The target was L(+)-tartrate dehydratase subunit alpha from bacteria.

Target sequence: MELKTQILEMIRLSSTNLSADVEKAIIDAAAKEDEGSPAKNALNTIVENIKLARQQSTPICQDTGALIFYVDYKAGGEEKVYIDAIGEAVKVATAKQYLRPNAVDPVTGKNSGNNTGTNAPYIHFHQWDKDYTRIRFMQKGGGCENCGTQYRLPDITLGAGRDLKGVRKCIIDAIYNAQGQGCAPGIIGVGIGGDRALSHILAKEQLFRKMGERNIDPEIAALEENVLKDINKLGIGPMGFGGKTTALEVFIGYQHRHPATFYVSIAYMCWANRRKMMTIKDGEVTYA

Starting binder sequence: NRDEREKEIQKVSEKAYEIFKENNGDIESVFKAFFYYLEFNEYGYEFLKEIQKDRYLKVLDDDD

The predicted pose of the binder on its target:
């Protein structure tokens, strides 16, 4: 089976199916809300929407969003092979109406009509030392993308020093400022360190982790768990209507930084966490 | 002027509360009503932040 056909299936799955771990997290959040509350009604409506989209093979959300690929290729791979296959798969997925056209030229205002354009779809390449290739895909709506932000520590106004306590404050502040605009409850990706660009890339990459997964570094795992609890004390709730669940998860990654810089990047993904992964090993493709 | 700002915040507050009361069940309708209200009132989301401010500050400072 051609690589583009395998990528097309990943796109279809992402657009029409919410992963079981995210769906379960939403169901569990709904169970915690008070009977008759706007929060419970919103979450139950979301659950019904997920089921219907899966049954009908229709998009979970009308906002296709930005199409973002992370390609971890084994040694000897050619990036051009993936660029060509991804580009063709995206055009076909758009023609099949799994995706709405969301690639607009910022100079002319013109929509390409096929979700391709200058550096679109967005592809992040990483050659790794594993003996297989992995392609991860997410669809990131404009609303939640606009909720992303970046801090430089120390932040005097926030009272955030150059430490993990300061990182915690950045995350809480970002979610408070976002309110329900990212279509809460959200999934929060955080990137610590790097330069400004790498910090944002790392933050978005965290959005592929499974619900309940903790960072292998026990200090970061504790931060992930504790800041999620703190966020859910804010009372922003589903869609910003109030409630017990503002975020479903917080996933934090870190990387080395220059001693004079300390960046904290926040990537906000809405409850419609449209992400899918495919693994290519020994000619076999698996989807997760 | 601050007095006029506070009156407008209260007005937005009352409208947001009406939207919550009126839109039980249909998430698309609740979204549209709420974002429509925010679009016509430049302080819609600022109102929500203001009513949450004490909770936010408490959560922010509760790191030991």
């Amino acid at each position: 089976m051609e690589l583009k056909t395998q990528i097309l299936e990943m796109i279809r799955l992402s657009s029409t199916n919410l992963s079981a771990d995210v769906e379960k997290a939403i169901i569990d959040a709904a169970a915690k809300e008070d009977e008759g509350s706007p929060a419970k009604n919103a979450l139950n409506t979301i659950v019904e929407n997920i089921k219907l989209a899966r049954q009908q093979s229709t998009p979970i959300c009308q906002d296709t969003g930005a199409l973002i690929f992370y390609v971890d290729y084994k040694a000897g791979g050619e990036e051009k092979v993936y660029i060509d296959a991804i580009g063709e798969a995206v055009k076909v997925a758009t023609a099949k109406q799994y995706l709405r056209p969301n690639a607009v030229d910022p100079v002319t205002g013109k929509n390409s009509g096929n979700n391709t354009g200058t550096n679109a779809p967005y592809i992040h390449f990483h050659q790794w030392d594993k003996d297989y290739t992995r392609i991860r895909f997410m669809q990131k709506g404009g609303g939640c993308e606009n909720c992303g932000t970046q801090y430089r520590l120390p932040d005097i106004t926030l009272g955030a020093g150059r430490d993990l306590k300061g990182v915690r404050k950045c995350i809480i502040d970002a979610i408070y400022n976002a309110q329900g605009q990212g279509c809460a409850p959200g999934i929060i990706g955080v990137g610590i360190g790097g330069d400004r660009a790498l910090s944002h890339i790392l933050a978005k990459e965290q959005l592929f982790r499974k619900m309940g997964e903790r960072n292998i570094d026990p200090e970061i795992a504790a931060l992930e768990e504790n800041v999620l609890k703190d966020i859910n004390k804010l009372g922003i709730g589903p869609m910003g209507f109030g409630g017990k669940t503002t975020a479903l998860e917080v996933f934090i990654g870190y990387q080395h930084r220059h001693p004079a810089t300390f960046y904290v990047s926040i990537a906000y993904m809405c409850w419609a966490n449209r992400r899918k992964m495919m693994t290519i090993k020994d000619g076999e493709v698996t989807y997760a | 002027n601050r007095d006029e700002r506070e009156k407008e915040i209260q007005k937005v507050s009352e409208k947001a509360y009406e939207i919550f009361k009126e839109n039980n069940g249909d998430i698309e309708s609740v979204f549209k009503a709420f974002f429509y209200y925010l679009e016509f009132n430049e302080y819609g989301y600022e109102f929500l932040k203001e009513i949450q401010k004490d909770r936010y500050l408490k959560v922010l400072d509760d790191d030991d």

All structures and binding outcomes described here were computed predictions, and none was tested by experiment.

## Variant 1: D62P

With D62P, the binder was predicted to bind more tightly than the starting design. Asp62, in the binder's C-terminal loop, had only grazed target Arg168 and Lys233, and Pro62 merely brushed Arg168. Elsewhere, binder Asp61 gained a salt bridge to target Lys169, and binder Ser13 settled against target Phe241. Proline restricts the backbone and may have helped position the neighbouring aspartate. This variant became the reference, the design on which further substitutions were made and judged.

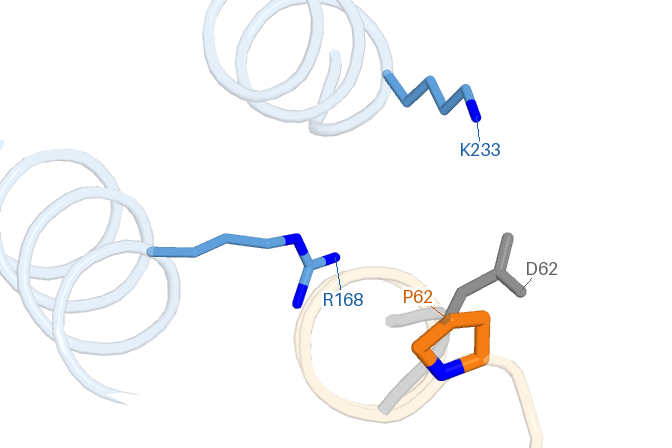
D62P beside target Arg168 and Lys233, with the old side chain in gray, the new one in orange and target residues in blue. These views use one predicted model apiece and draw its polar contacts as dashes; the discussion ignores those that don't recur across predictions.

## Variant 2: L60F

The substitution L60F gave a poorer predicted binder and was discarded. Leu60, late in the binder's second helix, had nestled against target Leu158, Lys169 and Ile172 while its backbone hydrogen-bonded to Arg168. With phenylalanine, the binder could not be placed reliably. A rigid ring may suit this site less well than leucine's smaller, branched side chain.

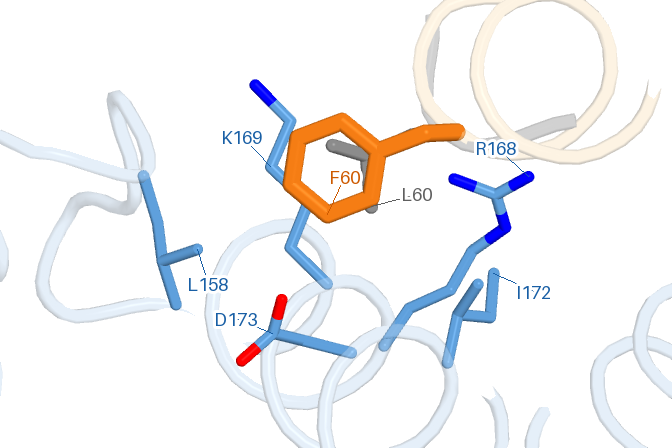
L60F with target Leu158, Arg168, Lys169, Ile172 and Asp173.

## Variant 3: D63L

D63L came out about level with the reference in the prediction and was not retained. Binder Asp63 had formed a salt bridge with target Arg168 in the starting design, but no longer held any lasting contact in the reference. Leucine found none either, consistent with a loop position that contributed little.

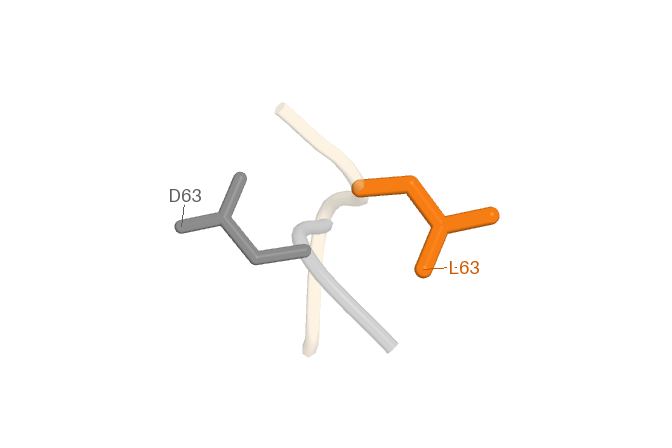
D63L, with no target residue near enough to be drawn.

## Variant 4: E28T, N41Q and Q52N

Together, E28T, N41Q and Q52N outperformed the reference in silico and were carried forward. All lay in the binder's second helix. Glu28 had only skimmed target Gln62 and Asp63, whereas Thr28 rested against Gln62. Neighbouring binder Ile27 gained packing against target Cys61 and a hydrogen bond from its own backbone to Gln62. Binder Asn52 preserved glutamine's hydrogen bond to target Gln179, and position 41 remained unengaged. Removing a negative charge near target Asp63 may have allowed a closer approach, although no substitution was tested separately.

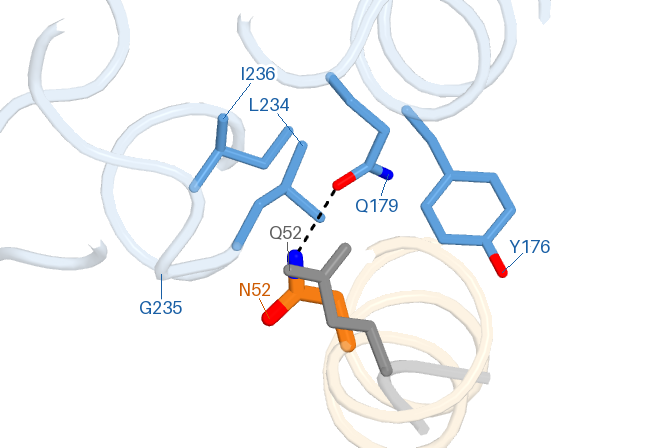
Q52N with target Tyr176, Gln179, Leu234, Gly235 and Ile236.

## Variant 5: K49D, Y56A and L60Q

The combination of K49D, Y56A and L60Q was predicted to bind far more weakly and was rejected. In the reference, binder Lys49 lay against target Tyr176 and Gln179 and hydrogen-bonded to Asn177. Binder Tyr56 sat among target Ile172, Tyr176 and Leu234, with a hydrogen bond to Asp173. The variant yielded no dependable binding geometry. Reversing a charge, removing a ring and making binder position 60 polar plausibly undermined this stretch of the second helix, but their contributions could not be separated.

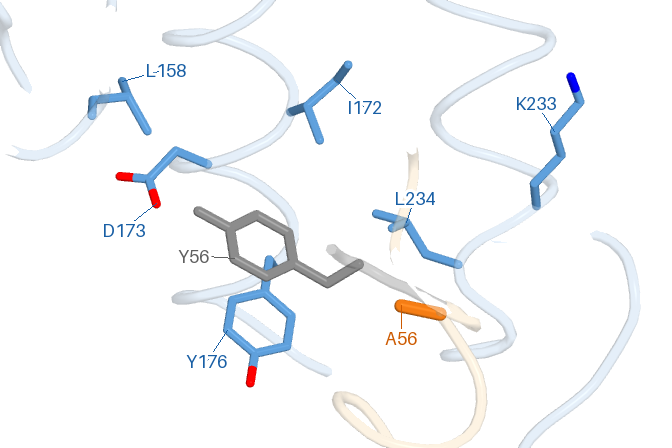
Y56A, superimposed on the reference pose, with target residues including Ile172, Asp173, Tyr176 and Leu234.

## Variant 6: A16T, F34V and Y56I

A variant carrying A16T, F34V and Y56I came out far behind in the prediction and was set aside. In the binder's first helix, Thr16 lost alanine's contact with target Thr45. In the second, Val34 reached target Phe241 but no longer Gly240, while Ile56 retained target Tyr176 and Leu234 but lost Ile172 and the hydrogen bond to Asp173. Isoleucine has neither tyrosine's reach nor its hydroxyl. Binder Ile27 and Leu60 also lost contacts, and gains at Phe20 and Tyr45 apparently did not compensate.

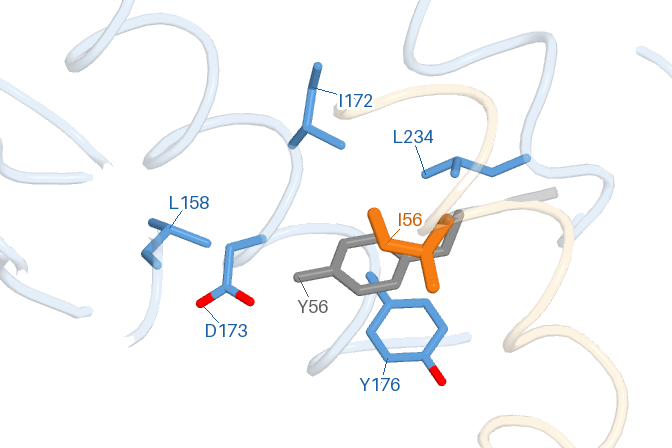
Y56I with target Leu158, Ile172, Asp173, Tyr176 and Leu234.

## Variant 7: K53R

Predicted binding was essentially unchanged by K53R, so the reference stood. At this position in the binder's second helix, both lysine and arginine only brushed target Tyr176. The exchange preserved the positive charge and added no interaction.

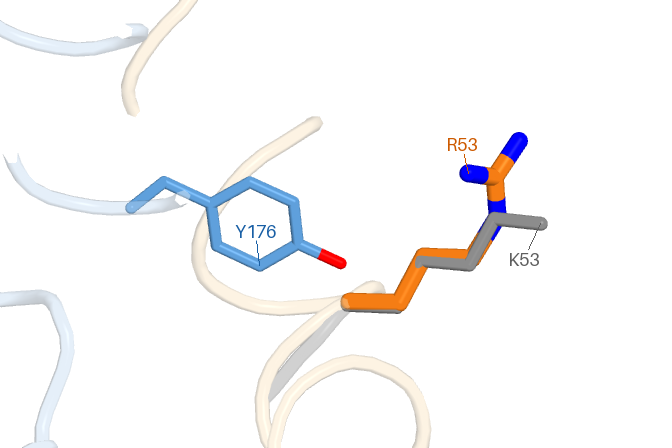
K53R beside target Tyr176.

## Variant 8: S13N, L48I and Y56R

S13N, L48I and Y56R produced a much poorer predicted binder and were dropped. Binder Ser13 had fitted against target Pro38 and Phe241 and hydrogen-bonded to Asn41, whereas binder Leu48 had been marginal to the interface. The new complex was too uncertain for contacts to be assigned. Arginine at binder position 56 could in principle pair with target Asp173, but its charge may have been unwelcome among Ile172, Tyr176 and Leu234. The larger side chain at binder position 13 may also have contributed.

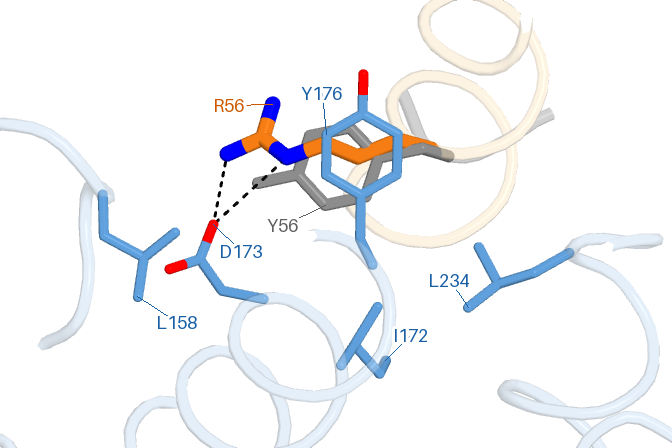
Y56R with target Leu158, Ile172, Asp173, Tyr176 and Leu234.

## Variant 9: G44A, Y45K and L60F

With G44A, Y45K and L60F, the design underperformed in silico and was not kept. Binder Tyr45, in the second helix, had lain across target loop residues Gln179, Gly180 and Gln181, of which the narrower lysine reached only Gln181. Binder position 44 stayed out of contact, and Leu48 gained packing against target Gln179. Binder Phe60 reproduced leucine's contacts here, but since L60F alone had already fallen behind, the result could not be assigned to Y45K.

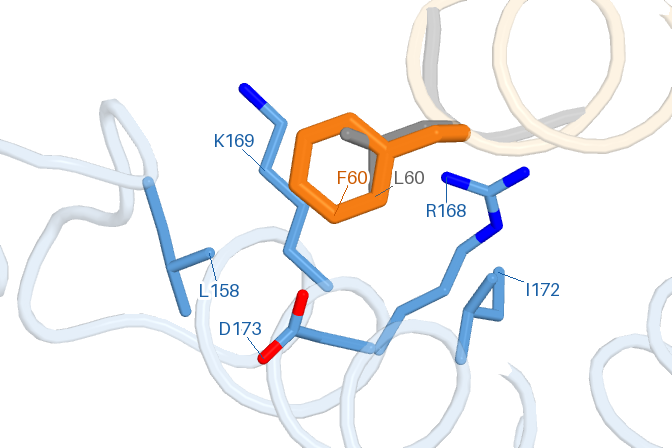
L60F in this variant, with target Leu158, Arg168, Lys169, Ile172 and Asp173.

## Variant 10: Q10V, E14M and K49W

The variant combining Q10V, E14M and K49W was predicted to bind much more weakly and was discarded. In the binder's first helix, Val10 still met target Pro38 but could not replace glutamine's hydrogen bond to the backbone of Gly36. Binder position 14 remained peripheral, and Trp49 engaged target Tyr176, Asn177 and Gln179 much as lysine had. However, binder Ser13, Tyr17 and Phe20 lost their respective interactions with target Asn41, Glu48 and Leu52, suggesting that the first helix was less well seated.

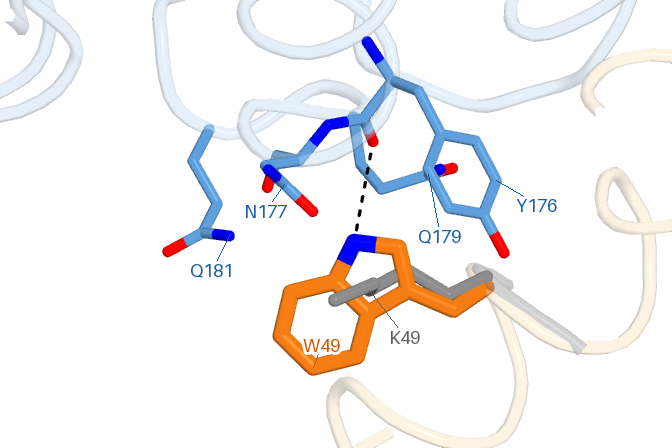
K49W with target Tyr176, Asn177, Gln179 and Gln181.

## Variant 11: I51L

I51L performed about as well as the reference in silico and was not adopted. Neither isomer made a persistent target contact from this position in the binder's second helix, which probably explains why moving the side chain's branch point mattered little.

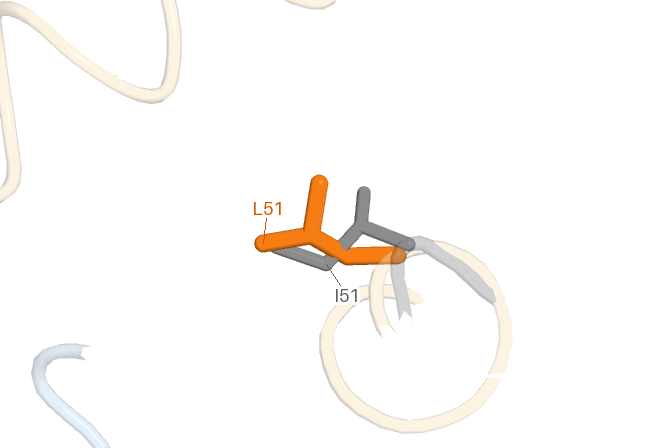
I51L, with no target residue within drawing distance.

## Variant 12: I9F, Y17N and R55D

I9F, Y17N and R55D together came out behind in the prediction, leaving the reference in place. Binder Phe9 kept isoleucine's contacts with target Pro38 and Phe241 and added Gly240. Binder Asn17, however, gave up tyrosine's packing against target Glu48, and binder Asp55 retained target Leu234 but not Gly235. Other contacts were both gained and lost. The two shorter side chains may have cost more than the new ring supplied.

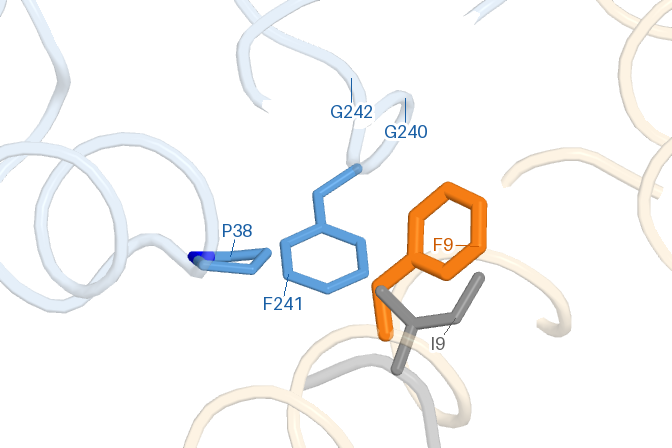
I9F with target Pro38, Gly240, Phe241 and Gly242.

## Variant 13: N52Q, L60F and D61L

Introducing N52Q, L60F and D61L gave a poorer predicted binder, which was rejected. Binder Gln52 maintained the hydrogen bond to target Gln179. Binder Phe60 kept leucine's packing partners but lost the backbone hydrogen bond to target Arg168, and the uncharged Leu61 forfeited the salt bridge to target Lys169. Weaker polar anchoring near the binder's C-terminus was a plausible cause, although the presence of L60F left the salt bridge's own value uncertain.

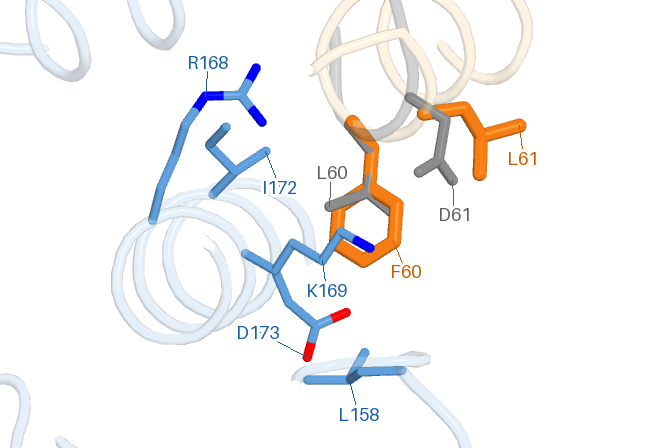
L60F and D61L with target Leu158, Arg168, Lys169, Ile172 and Asp173.

## Variant 14: I9L, A16L and K49L

I9L, A16L and K49L left predicted binding about the same and were not carried forward. Binder Leu9 preserved isoleucine's contacts, and Leu16 reached target Ala42 as well as Thr45. Binder Leu49 lost the hydrogen bond to target Asn177 but kept the packing against Tyr176 and Gln179 and the backbone hydrogen bond to Tyr176. Lysine's charge therefore appeared dispensable, though gains and losses elsewhere could have masked a cost.

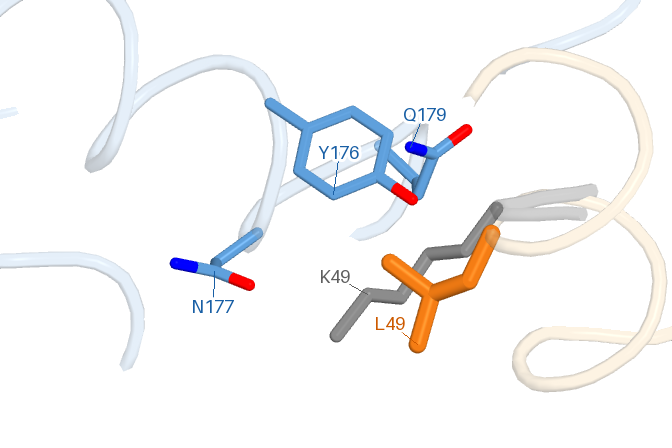
K49L with target Tyr176, Asn177 and Gln179.

## Variant 15: F20R, Y37I and D63L

With F20R, Y37I and D63L, the design was predicted to bind far more tightly and became the reference. Binder Tyr37, in the second helix, had made no stable contact, whereas Ile37 lodged against the hydrophobic side chains of target Met239 and Phe241. Binder Phe20 had covered target Thr45, Asn49 and Leu52, while its replacement, Arg20, lay against Thr45 and hydrogen-bonded to it. Binder position 63 remained free.

The binder also shifted, bringing its Val12, Ile27 and Val30 against target Phe241, Leu52 and Asn49, respectively. Its Gln10 and Ser13 lost hydrogen bonds, and its Tyr17 lost packing. Better burial of the target's hydrophobic loop may have outweighed these losses. Because D63L alone had been neutral, F20R, Y37I or both were the likelier source of the gain.

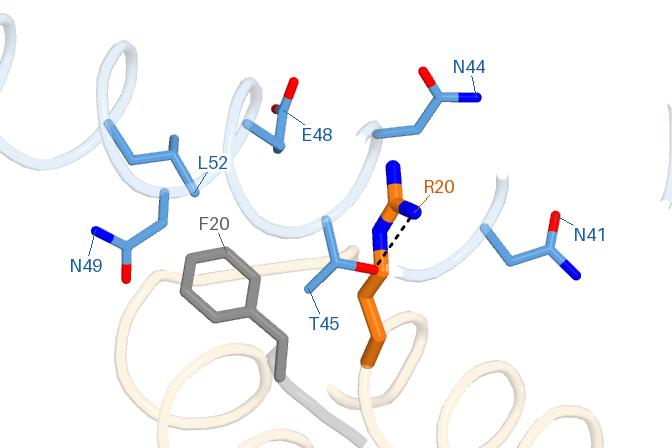
F20R with target Asn41, Asn44, Thr45, Glu48, Asn49 and Leu52.

## Variant 16: V12N

The single substitution V12N greatly underperformed in silico and was discarded. Val12, in the binder's first helix, had pressed against target Phe241, which asparagine scarcely reached. Binder Phe34 and Leu38 also lost contact with target Met239. Since the two side chains are similar in size, the likely problem was polarity, with an amide disrupting a hydrophobic cluster shared by both binder helices.

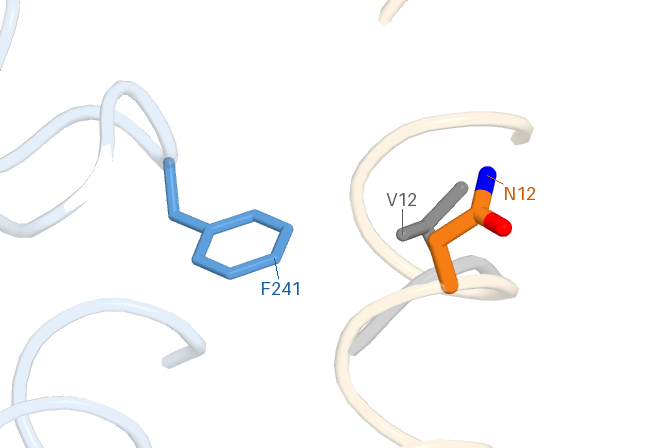
V12N beside target Phe241.

## The final design and the target's preferences

Variant 15 was the best design overall, coming out far ahead of the start with a confidently predicted interface. It carried F20R, E28T, Y37I, N41Q, Q52N, D62P and D63L.

Final binder sequence: NRDEREKEIQKVSEKAYEIRKENNGDITSVFKAFFYILEFQEYGYEFLKEINKDRYLKVLDPLD

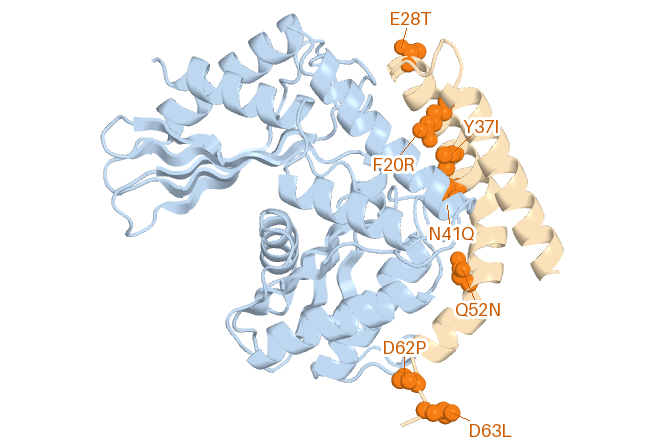
The final complex, with the target in pale blue, the binder in pale orange and side chains that differ from the start as orange spheres.

The predictions favoured a nonpolar surface around target Met239 and Phe241, supplied by binder Ile9, Val12, Phe34, Ile37, Leu38 and Phe40. Among these, only position 12 was tested alone. Beside this cluster, binder Arg20 offered a hydrogen bond to target Thr45, while binder Ile27 and Val30 provided aliphatic packing around target Asn49.

Target residues 176 to 181 were met mainly by hydrogen-bonding side chains, namely binder Gln41, Glu42, Tyr45, Lys49 and Asn52, although leucine was tolerated at position 49 in one combination. The patch around target Ile172 and Leu234 was best served in the models by binder Tyr56, whose ring packed there while it hydrogen-bonded to target Asp173, together with the binder's aliphatic Val59 and Leu60. In the binder's tail, proline was favoured at position 62, beside an aspartate paired with target Lys169.

The predictions argued most directly against asparagine at binder position 12 and phenylalanine at position 60. Every variant lacking Tyr56 also fell far behind, though always with other substitutions present, whereas single changes at peripheral positions 51, 53 and 63 made little difference. Overall, the predictions favoured close-fitting hydrophobic side chains on both nonpolar patches, with hydrogen-bonding groups between them.